# Mutations in a minibinder against the leucine zipper and CTNNBIP1 domain containing protein

The binder covered a largely helical surface of the leucine zipper and CTNNBIP1 domain containing protein from Bilateria, where leucines and other nonpolar side chains lay among glutamines, threonines and charged residues. It was a 72-residue minibinder with two helices.

Target sequence: MASRGKTETSKLKQNLEEQLDRLMQQLQDLEECREELDTDEYEETKKETLEQLSEFNDSLKKIMSGNMTLVDELSGMQLAIQAAISQAFKTPEVIRLFAKKQPGQLRTRLAEMDRDLMVGKLEKDLYTQQKVEILTALRKLGEKVPMFN

Starting binder sequence: SRKIRRMIEITENRIDFFSSILEFLIALYNRYSSGGSERDRRIASMLEPLIIQATNIINNLREKVREYEEEL

The two are predicted to dock like this:
């Protein structure tokens, strides 16, 4: 009986991770359809999504600060939600690396982007956006980050 | 209509995400509610606000889907 409860929770946790991947793909698809949508509707949908996730994350933080058992149980959900609301919101690979606590791979990605910018493979506006996302992810993981302007 | 159908799809995916959160929270709540100790009951009660919040988010998104469907 008790082991069956843990197995059910583990399956639901896996389903949540799969649904996070779907949400990230849909938000990326929203960005790709930006020209088809009215600018106001796109911005309002994005704003509402981020507000709902941010409010829920705040509630998670309050509850987790009061109980170490809940930290153990909810930390994966919290990281998934934080990945969804971070500045890495538009770059699924950065969100995944942040959620999986992969600072070494985040640093590797940043070095690759610096190189790609220099050789002209990466547009400057996209580079700036993704660099801010990666530095934000590293900061949230407790890493020392370089200065960015 | 094509734009509206796209908005319905996006909103339904937001519902699916929060529904997955809600399912996980309910399973966790049920596990601790069945535990029998005062500690476990306290943990279950701390989950109640999250369950309510996720439910409210889902209901608001379902209302948005209905509004989009009326525009078709």
């Amino acid at each position: 009986m008790a082991s069956r409860g843990k197995t059910e929770t583990s399956k639901l946790k896996q389903n949540l991770e799969e649904q996070l991947d779907r949400l990230m793909q849909q938000l990326q698809d929203l960005e790709e359809c930006r020209e088809e949508l009215d600018t106001d509707e796109y911005e309002e949908t994005k704003k509402e999504t981020l507000e709902q996730l941010s409010e829920f994350n705040d509630s998670l933080k309050k509850i987790m600060s009061g109980n170490m058992t809940l930290v153990d149980e909810l930390s994966g959900m919290q990281l998934a939600i934080q990945a969804a609301i971070s500045q890495a919101f538009k770059t699924p690979e950065v969100i995944r690396l942040f959620a999986k606590k992969q600072p070494g791979q985040l640093r590797t990605r940043l070095a690759e982007m610096d190189r790609d910018l220099m050789v002209g493979k990466l547009e400057k506006d996209l580079y700036t956006q993704q660099k801010v996302e990666i530095l934000t992810a590293l900061r949230k993981l407790g890493e020392k980050v370089p200065m960015f302007n | 209509s094509r734009k509206i159908r796209r908005m319905i799809e996006i909103t339904e995916n937001r519902i699916d995400f929060f529904s997955s959160i809600l399912e996980f929270l309910i399973a966790l709540y049920n596990r601790y509610s069945s535990g029998g100790s005062e500690r476990d009951r306290r943990i279950a009660s701390m989950l109640e606000p999250l369950i309510i919040q996720a439910t409210n988010i889902i209901n608001n998104l379902r209302e948005k889907v209905r509004e989009y469907e009326e525009e078709l």

All structures and effects reported here came from computational prediction, and none was measured. Each round introduced two binder mutations into the parent sequence, the best design up to that point.

## Round 1: K3F/F17K

In the binder's first helix, K3 grazed target E36, L37, D38 and E41, while F17 lay against target L16, Q19, L20, L23 and L53. The K3F/F17K variant was predicted to bind far less strongly than the parent sequence. No reliable complex emerged. Placing a charged lysine among leucines was the likelier cause, although the mutations were not separated.

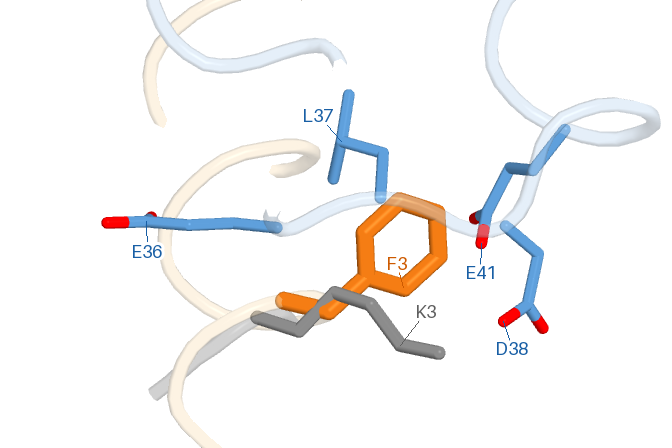
K3F near target E36, L37, D38 and E41, with the variant laid onto the earlier pose (old side chain gray, new one orange, target residues blue). The close-ups each come from a single predicted structure, whose polar contacts are dashed; the text goes by what most predictions agree on, which may be fewer bonds.

## Round 2: L61Y/K64L

In the second helix, binder L61 brushed target E48 and Q52, and binder K64 formed a salt bridge with target E48. Predicted affinity after L61Y/K64L stood far below that of the parent sequence. The tyrosine reached target Q52, but the leucine found no stable partner, and binder R14 lost its hydrogen bond to Q52. The added bulk may have disturbed this polar patch just as a charge pair was removed.

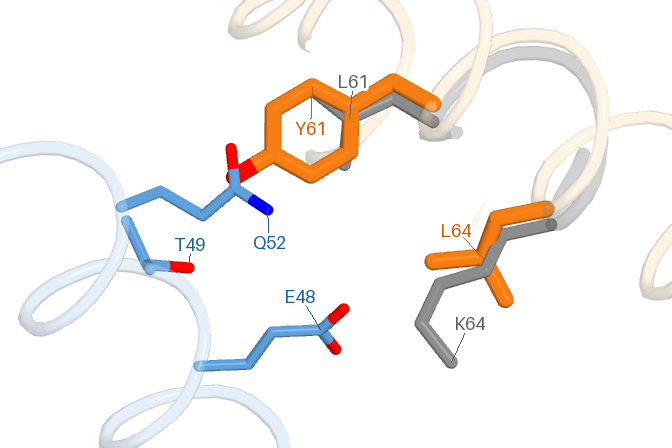
L61Y/K64L with target E48, T49 and Q52.

## Round 3: S20N/E38D

Binder S20, in the first helix, hydrogen-bonded to target N15 and touched L16 and Q19; binder E38, in the second, had no lasting target contact. Grafting S20N/E38D onto the parent sequence left its modelled grip about unchanged. The asparagine kept only target Q19, and the aspartate remained free, suggesting that the serine's hydrogen bond was dispensable. Neither mutation was kept.

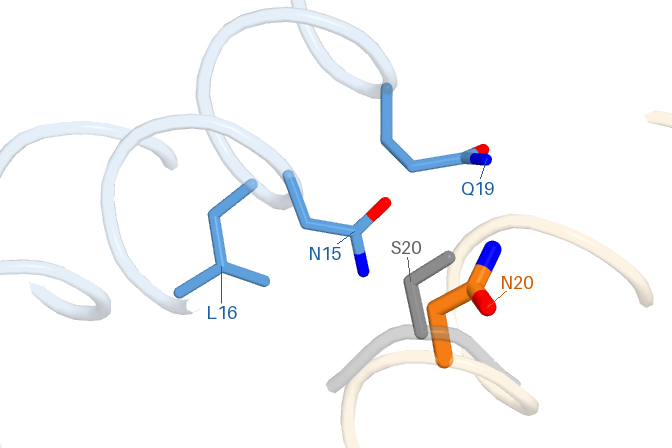
S20N with target N15, L16 and Q19.

## Round 4: K3R/R14L

Binder K3 was peripheral, whereas binder R14 formed a salt bridge with target E48 and hydrogen bonds with T49 and Q52. Against the parent sequence, K3R/R14L was computed to bind far more weakly. The new arginine paired with target E41, but the leucine merely rested against target T49. Leucine cannot supply side-chain hydrogen bonds, and their loss probably outweighed the new charge pair.

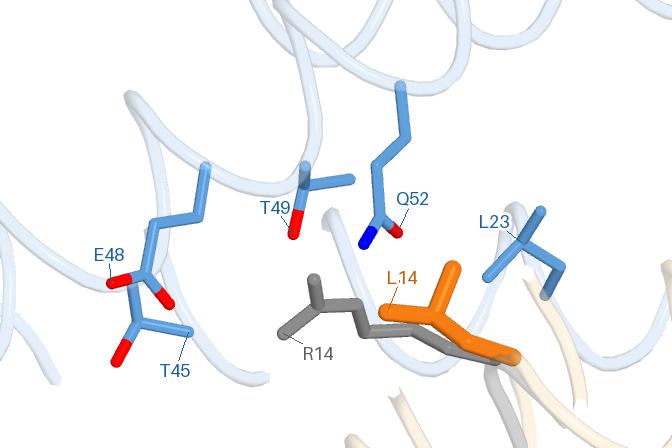
R14L with target L23, T45, E48, T49 and Q52.

## Round 5: F18P/Y32L

Along the first helix, binder F18 lay against target Q52 and L53, and binder Y32 touched target T69 and hydrogen-bonded to E73. For F18P/Y32L, the model expected binding to fall sharply. Neither replacement held a target contact. Two aromatic rings and a hydroxyl had gone, and proline may also have distorted the helix.

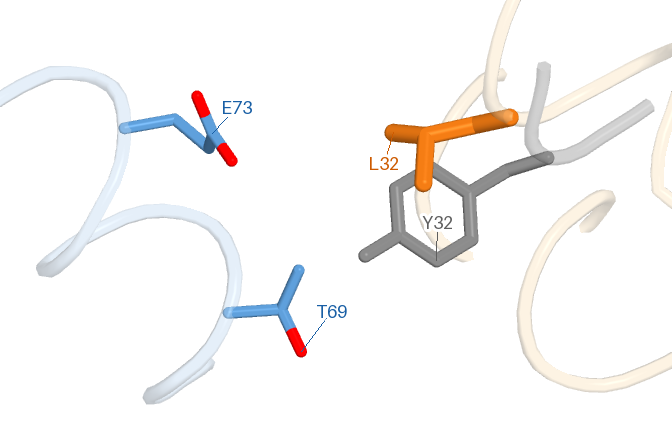
Y32L with target T69 and E73.

## Round 6: F18L/E23I

These mutations replaced binder F18, beside target Q52 and L53, and binder E23, which skimmed target L12 and N15. Predicted binding after F18L/E23I was much worse than that of the parent sequence. The leucine only brushed target L53, and the isoleucine made no lasting contact. Hydrophobicity alone seemed insufficient at position 18, where the ring offered greater reach.

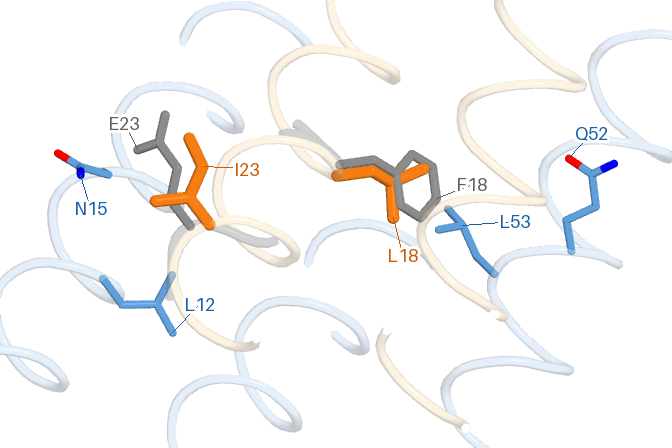
F18L/E23I with target L12, N15, Q52 and L53.

## Round 7: F18K/I43S

Binder F18 met target Q52 and L53, while binder I43, in the second helix, met target T69 and L70. The F18K/I43S variant was modelled as binding far less strongly than the parent sequence. It could not be placed with confidence. Both mutations put polar groups where nonpolar ones had covered target leucines, so either could have been responsible.

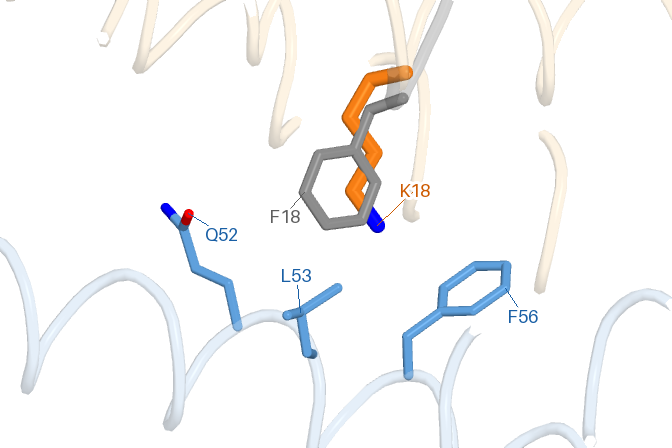
F18K near target Q52, L53 and F56, with the variant laid onto the earlier pose.

## Round 8: F18M/L47F

Binder F18 was changed together with binder L47, a second-helix residue resting on target L70. Computed affinity after F18M/L47F stood below that of the parent sequence. The new phenylalanine reached both target L70 and L74, but the methionine only grazed target L53. A flexible chain was probably an incomplete substitute for the flat ring at position 18.

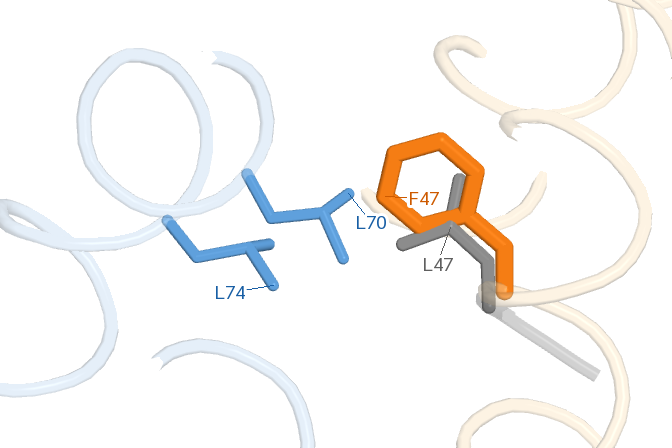
L47F with target L70 and L74.

## Round 9: F17Y/F18L

Binder F17 occupied the patch around target L16, L20 and L23, and shared target L53 with binder F18. Grafting F17Y/F18L onto the parent sequence greatly loosened its predicted grip. No dependable binding arrangement was found. A hydroxyl among leucines may have been costly, but F18L had already accompanied a large drop, so the tyrosine's part was uncertain.

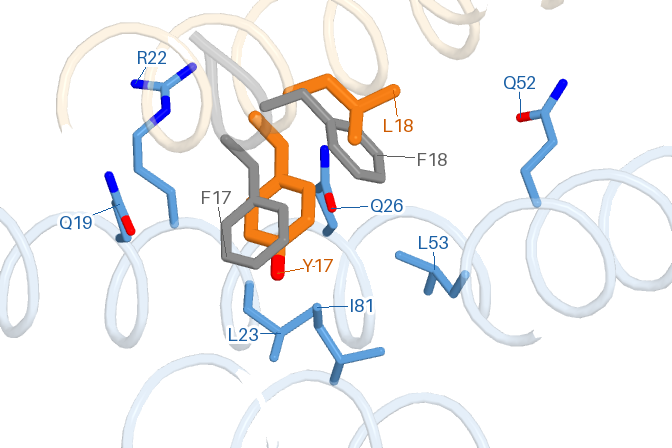
F17Y/F18L with target Q19, R22, L23, Q26, Q52, L53 and I81.

## Round 10: L47F/L50A

Binder L47 touched target L70, and binder L50, one turn along, nestled among target F56, S59, L60 and I63. Compared with the parent sequence, L47F/L50A was expected to bind far more weakly. The phenylalanine contacted target I63 and L70, while the alanine scarcely reached the leucine's former partners. An underfilled hydrophobic site was a plausible explanation.

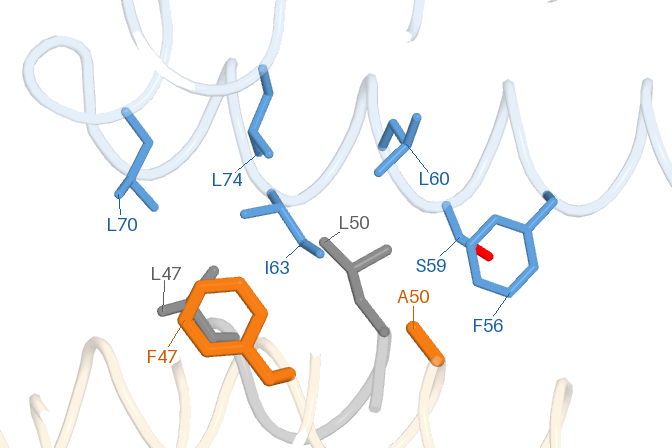
L47F/L50A with target F56, S59, L60, I63, L70 and L74.

## Round 11: E9R/R39E

Binder E9, in the first helix, brushed target Q26, and binder R39, in the second, hydrogen-bonded to target T69. For E9R/R39E, the model expected binding to rise, and the variant became the parent sequence. The arginine came loosely alongside target D29, and the glutamate hydrogen-bonded to target N67. Binder R6 also gained a salt bridge with target E36. Positive charge may have suited the acidic stretch around D29, but the contacts did not single out either mutation.

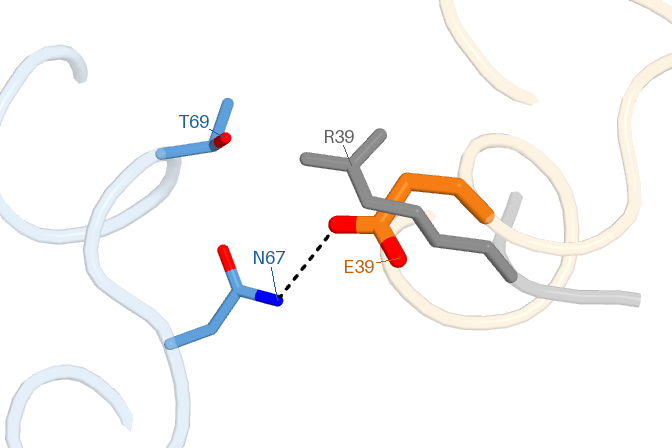
R39E with target N67 and T69.

## Round 12: R14L/S20L

In the new parent sequence, binder R14 touched target Q26 and hydrogen-bonded to Q52, while binder S20 touched target Q19. Modelled binding after R14L/S20L was worse than before. The leucine at 20 spread over target N15, L16 and Q19, but the one at 14 contacted only target T49. As in round 4, losing the arginine's polar contact was a likely cost.

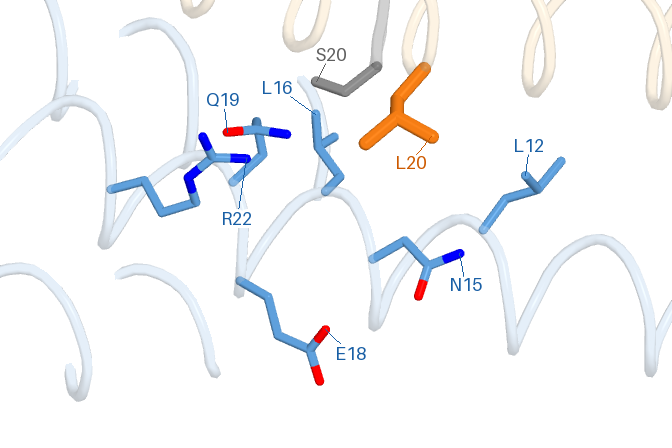
S20L with target L12, N15, L16, E18, Q19 and R22.

## Round 13: I21R/L47M

Binder I21, in the first helix, sat against target Q19, F56 and M77, and binder L47 against target L70. The I21R/L47M variant was predicted to bind far less strongly than the parent sequence. Its placement on the target was unresolved. Methionine is a conservative replacement for leucine, so the long, charged arginine at a nonpolar site was the stronger suspect.

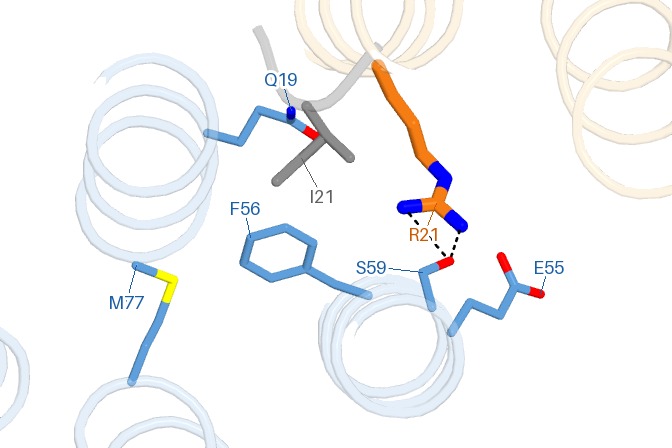
I21R with target Q19, E55, F56, S59 and M77.

## Round 14: D16N/A27Y

In the first helix, binder D16 had only marginal contact with target R22, as did binder A27 with target L12. Predicted affinity after D16N/A27Y stood far above that of the parent sequence, and both mutations were carried forward. The tyrosine lay against target E8 and L12 and hydrogen-bonded to T9, whereas the asparagine merely brushed target Q19. Covering surface beyond alanine's reach probably helped, though the tyrosine was not tested alone.

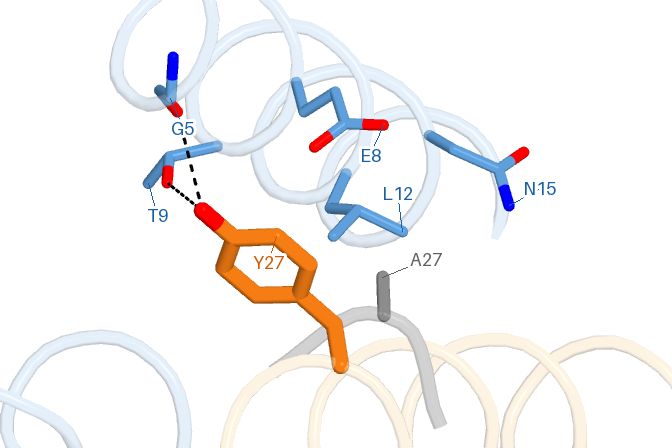
A27Y with target G5, E8, T9, L12 and N15.

## Round 15: F18L/L50S

Binder F18 now contacted target Q52, L53 and F56, and binder L50 contacted target F56, S59, L60 and I63. Grafting F18L/L50S onto the parent sequence markedly loosened its computed grip. The binder shifted, bringing the leucine to target S59 and the serine into a hydrogen bond with the backbone of target I63. Shrinking both side chains around target F56 may have removed what held the helices in register.

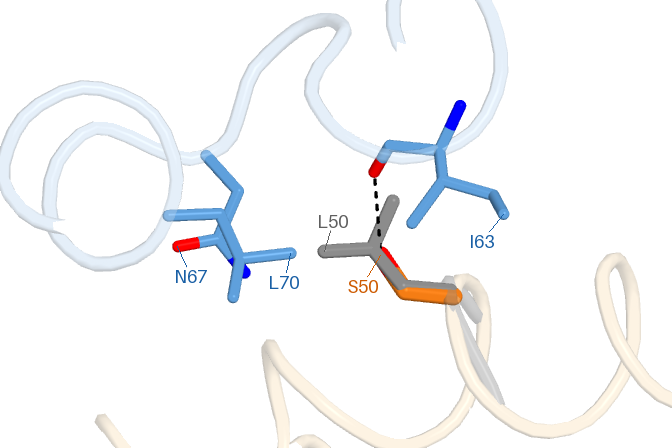
L50S with target I63, N67 and L70, with the old binder laid onto the new pose.

## Round 16: N13A/E23K

In the first helix, binder N13 rested against target L23 and Q26, and binder E23 against target L12. Relative to the parent sequence, N13A/E23K was predicted to bind more tightly, and it became the new parent. The alanine kept both of the asparagine's partners, while the lysine only skimmed target L12 and N15. Binder F17 gained target A80, and binder N16 settled against target Q19. A small, helix-favoring residue may have allowed a closer fit, although the lysine could also have contributed.

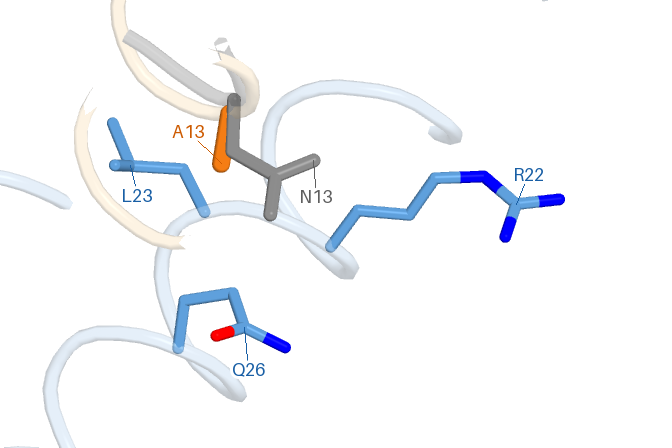
N13A with target R22, L23 and Q26.

## Round 17: A13L/S20E

Binder A13 touched target L23 and Q26, and binder S20 touched target N15, L16 and Q19. For A13L/S20E, the model expected a steep fall in binding. The leucine kept only target Q26, the glutamate retained the serine's neighbors, and binder F17 lost target A80. Crowding at position 13 or a charge beside target L16 could each have been the cause.

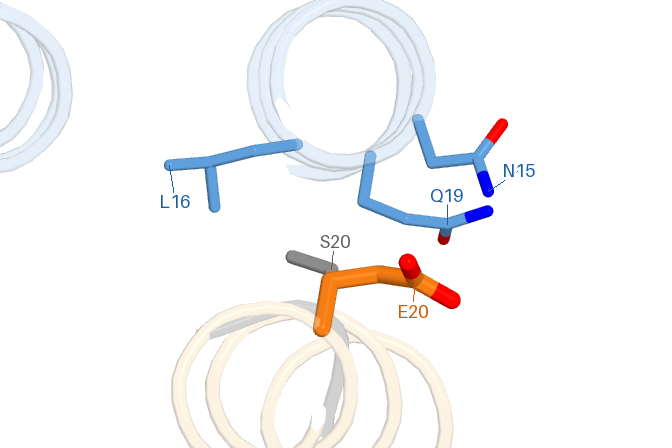
S20E with target N15, L16 and Q19.

## Round 18: E39K/R42Y

In the second helix, binder E39 now only grazed target N67, and binder R42 grazed target G66 and N67. Expected binding after E39K/R42Y was about on par with that of the parent sequence, which was retained. The lysine had no stable partner, and the tyrosine stayed at the fringe of target N67. These positions appeared to contribute little, with no evident need for an acid at 39.

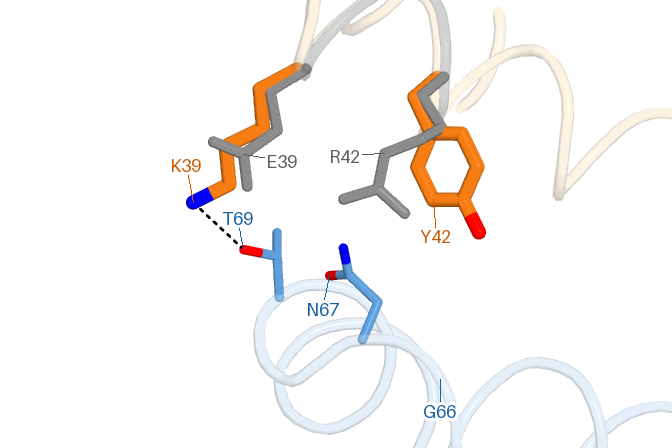
E39K/R42Y with target G66, N67 and T69.

## The final design and what the target favored

The best design was that of round 16, carrying E9R/N13A/D16N/E23K/A27Y/R39E. It was predicted, with a confidently modelled interface, to bind far more strongly than the starting design.

Final binder sequence: SRKIRRMIRITEARINFFSSILKFLIYLYNRYSSGGSEEDRRIASMLEPLIIQATNIINNLREKVREYEEEL

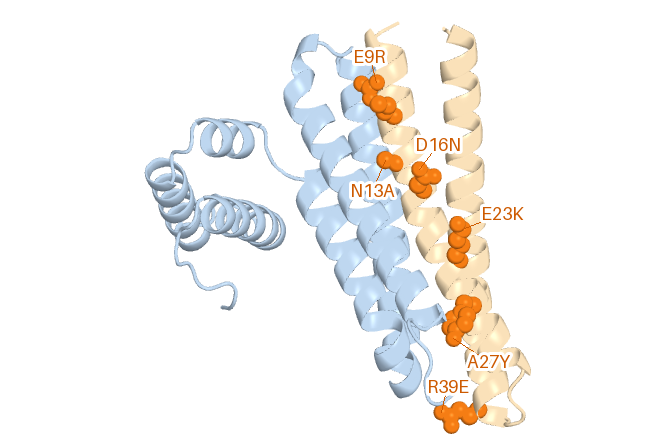
The final complex, with the target pale blue, the binder pale orange and side chains that differ from the start shown as orange spheres.

Because mutations came in pairs, preferences at single positions remained inferences. The predictions favored a hydrophobic center: binder F17 among target L16, L20, L23 and L53, binder F18 against target Q52, L53 and F56, binder I21 against target F56, M77 and I81, and binder L50 against target F56, L60 and I63. Nonpolar binder I43 and L47 extended this surface over target L70.

Around that center, the predictions favored side chains able to form salt bridges or hydrogen bonds: binder R14 and K64 facing target E48, binder Y32 facing target E73, and binder Y27 reaching target T9 while covering L12. Alanine suited binder position 13, and serine or asparagine suited 20, while 38, 39 and 42 appeared tolerant.

The changes to avoid, according to the predictions, were charge at binder positions 17, 18 or 21, loss of the ring at 18, a small residue at 50, and leucine in place of the polar partners at 14, 32 or 64.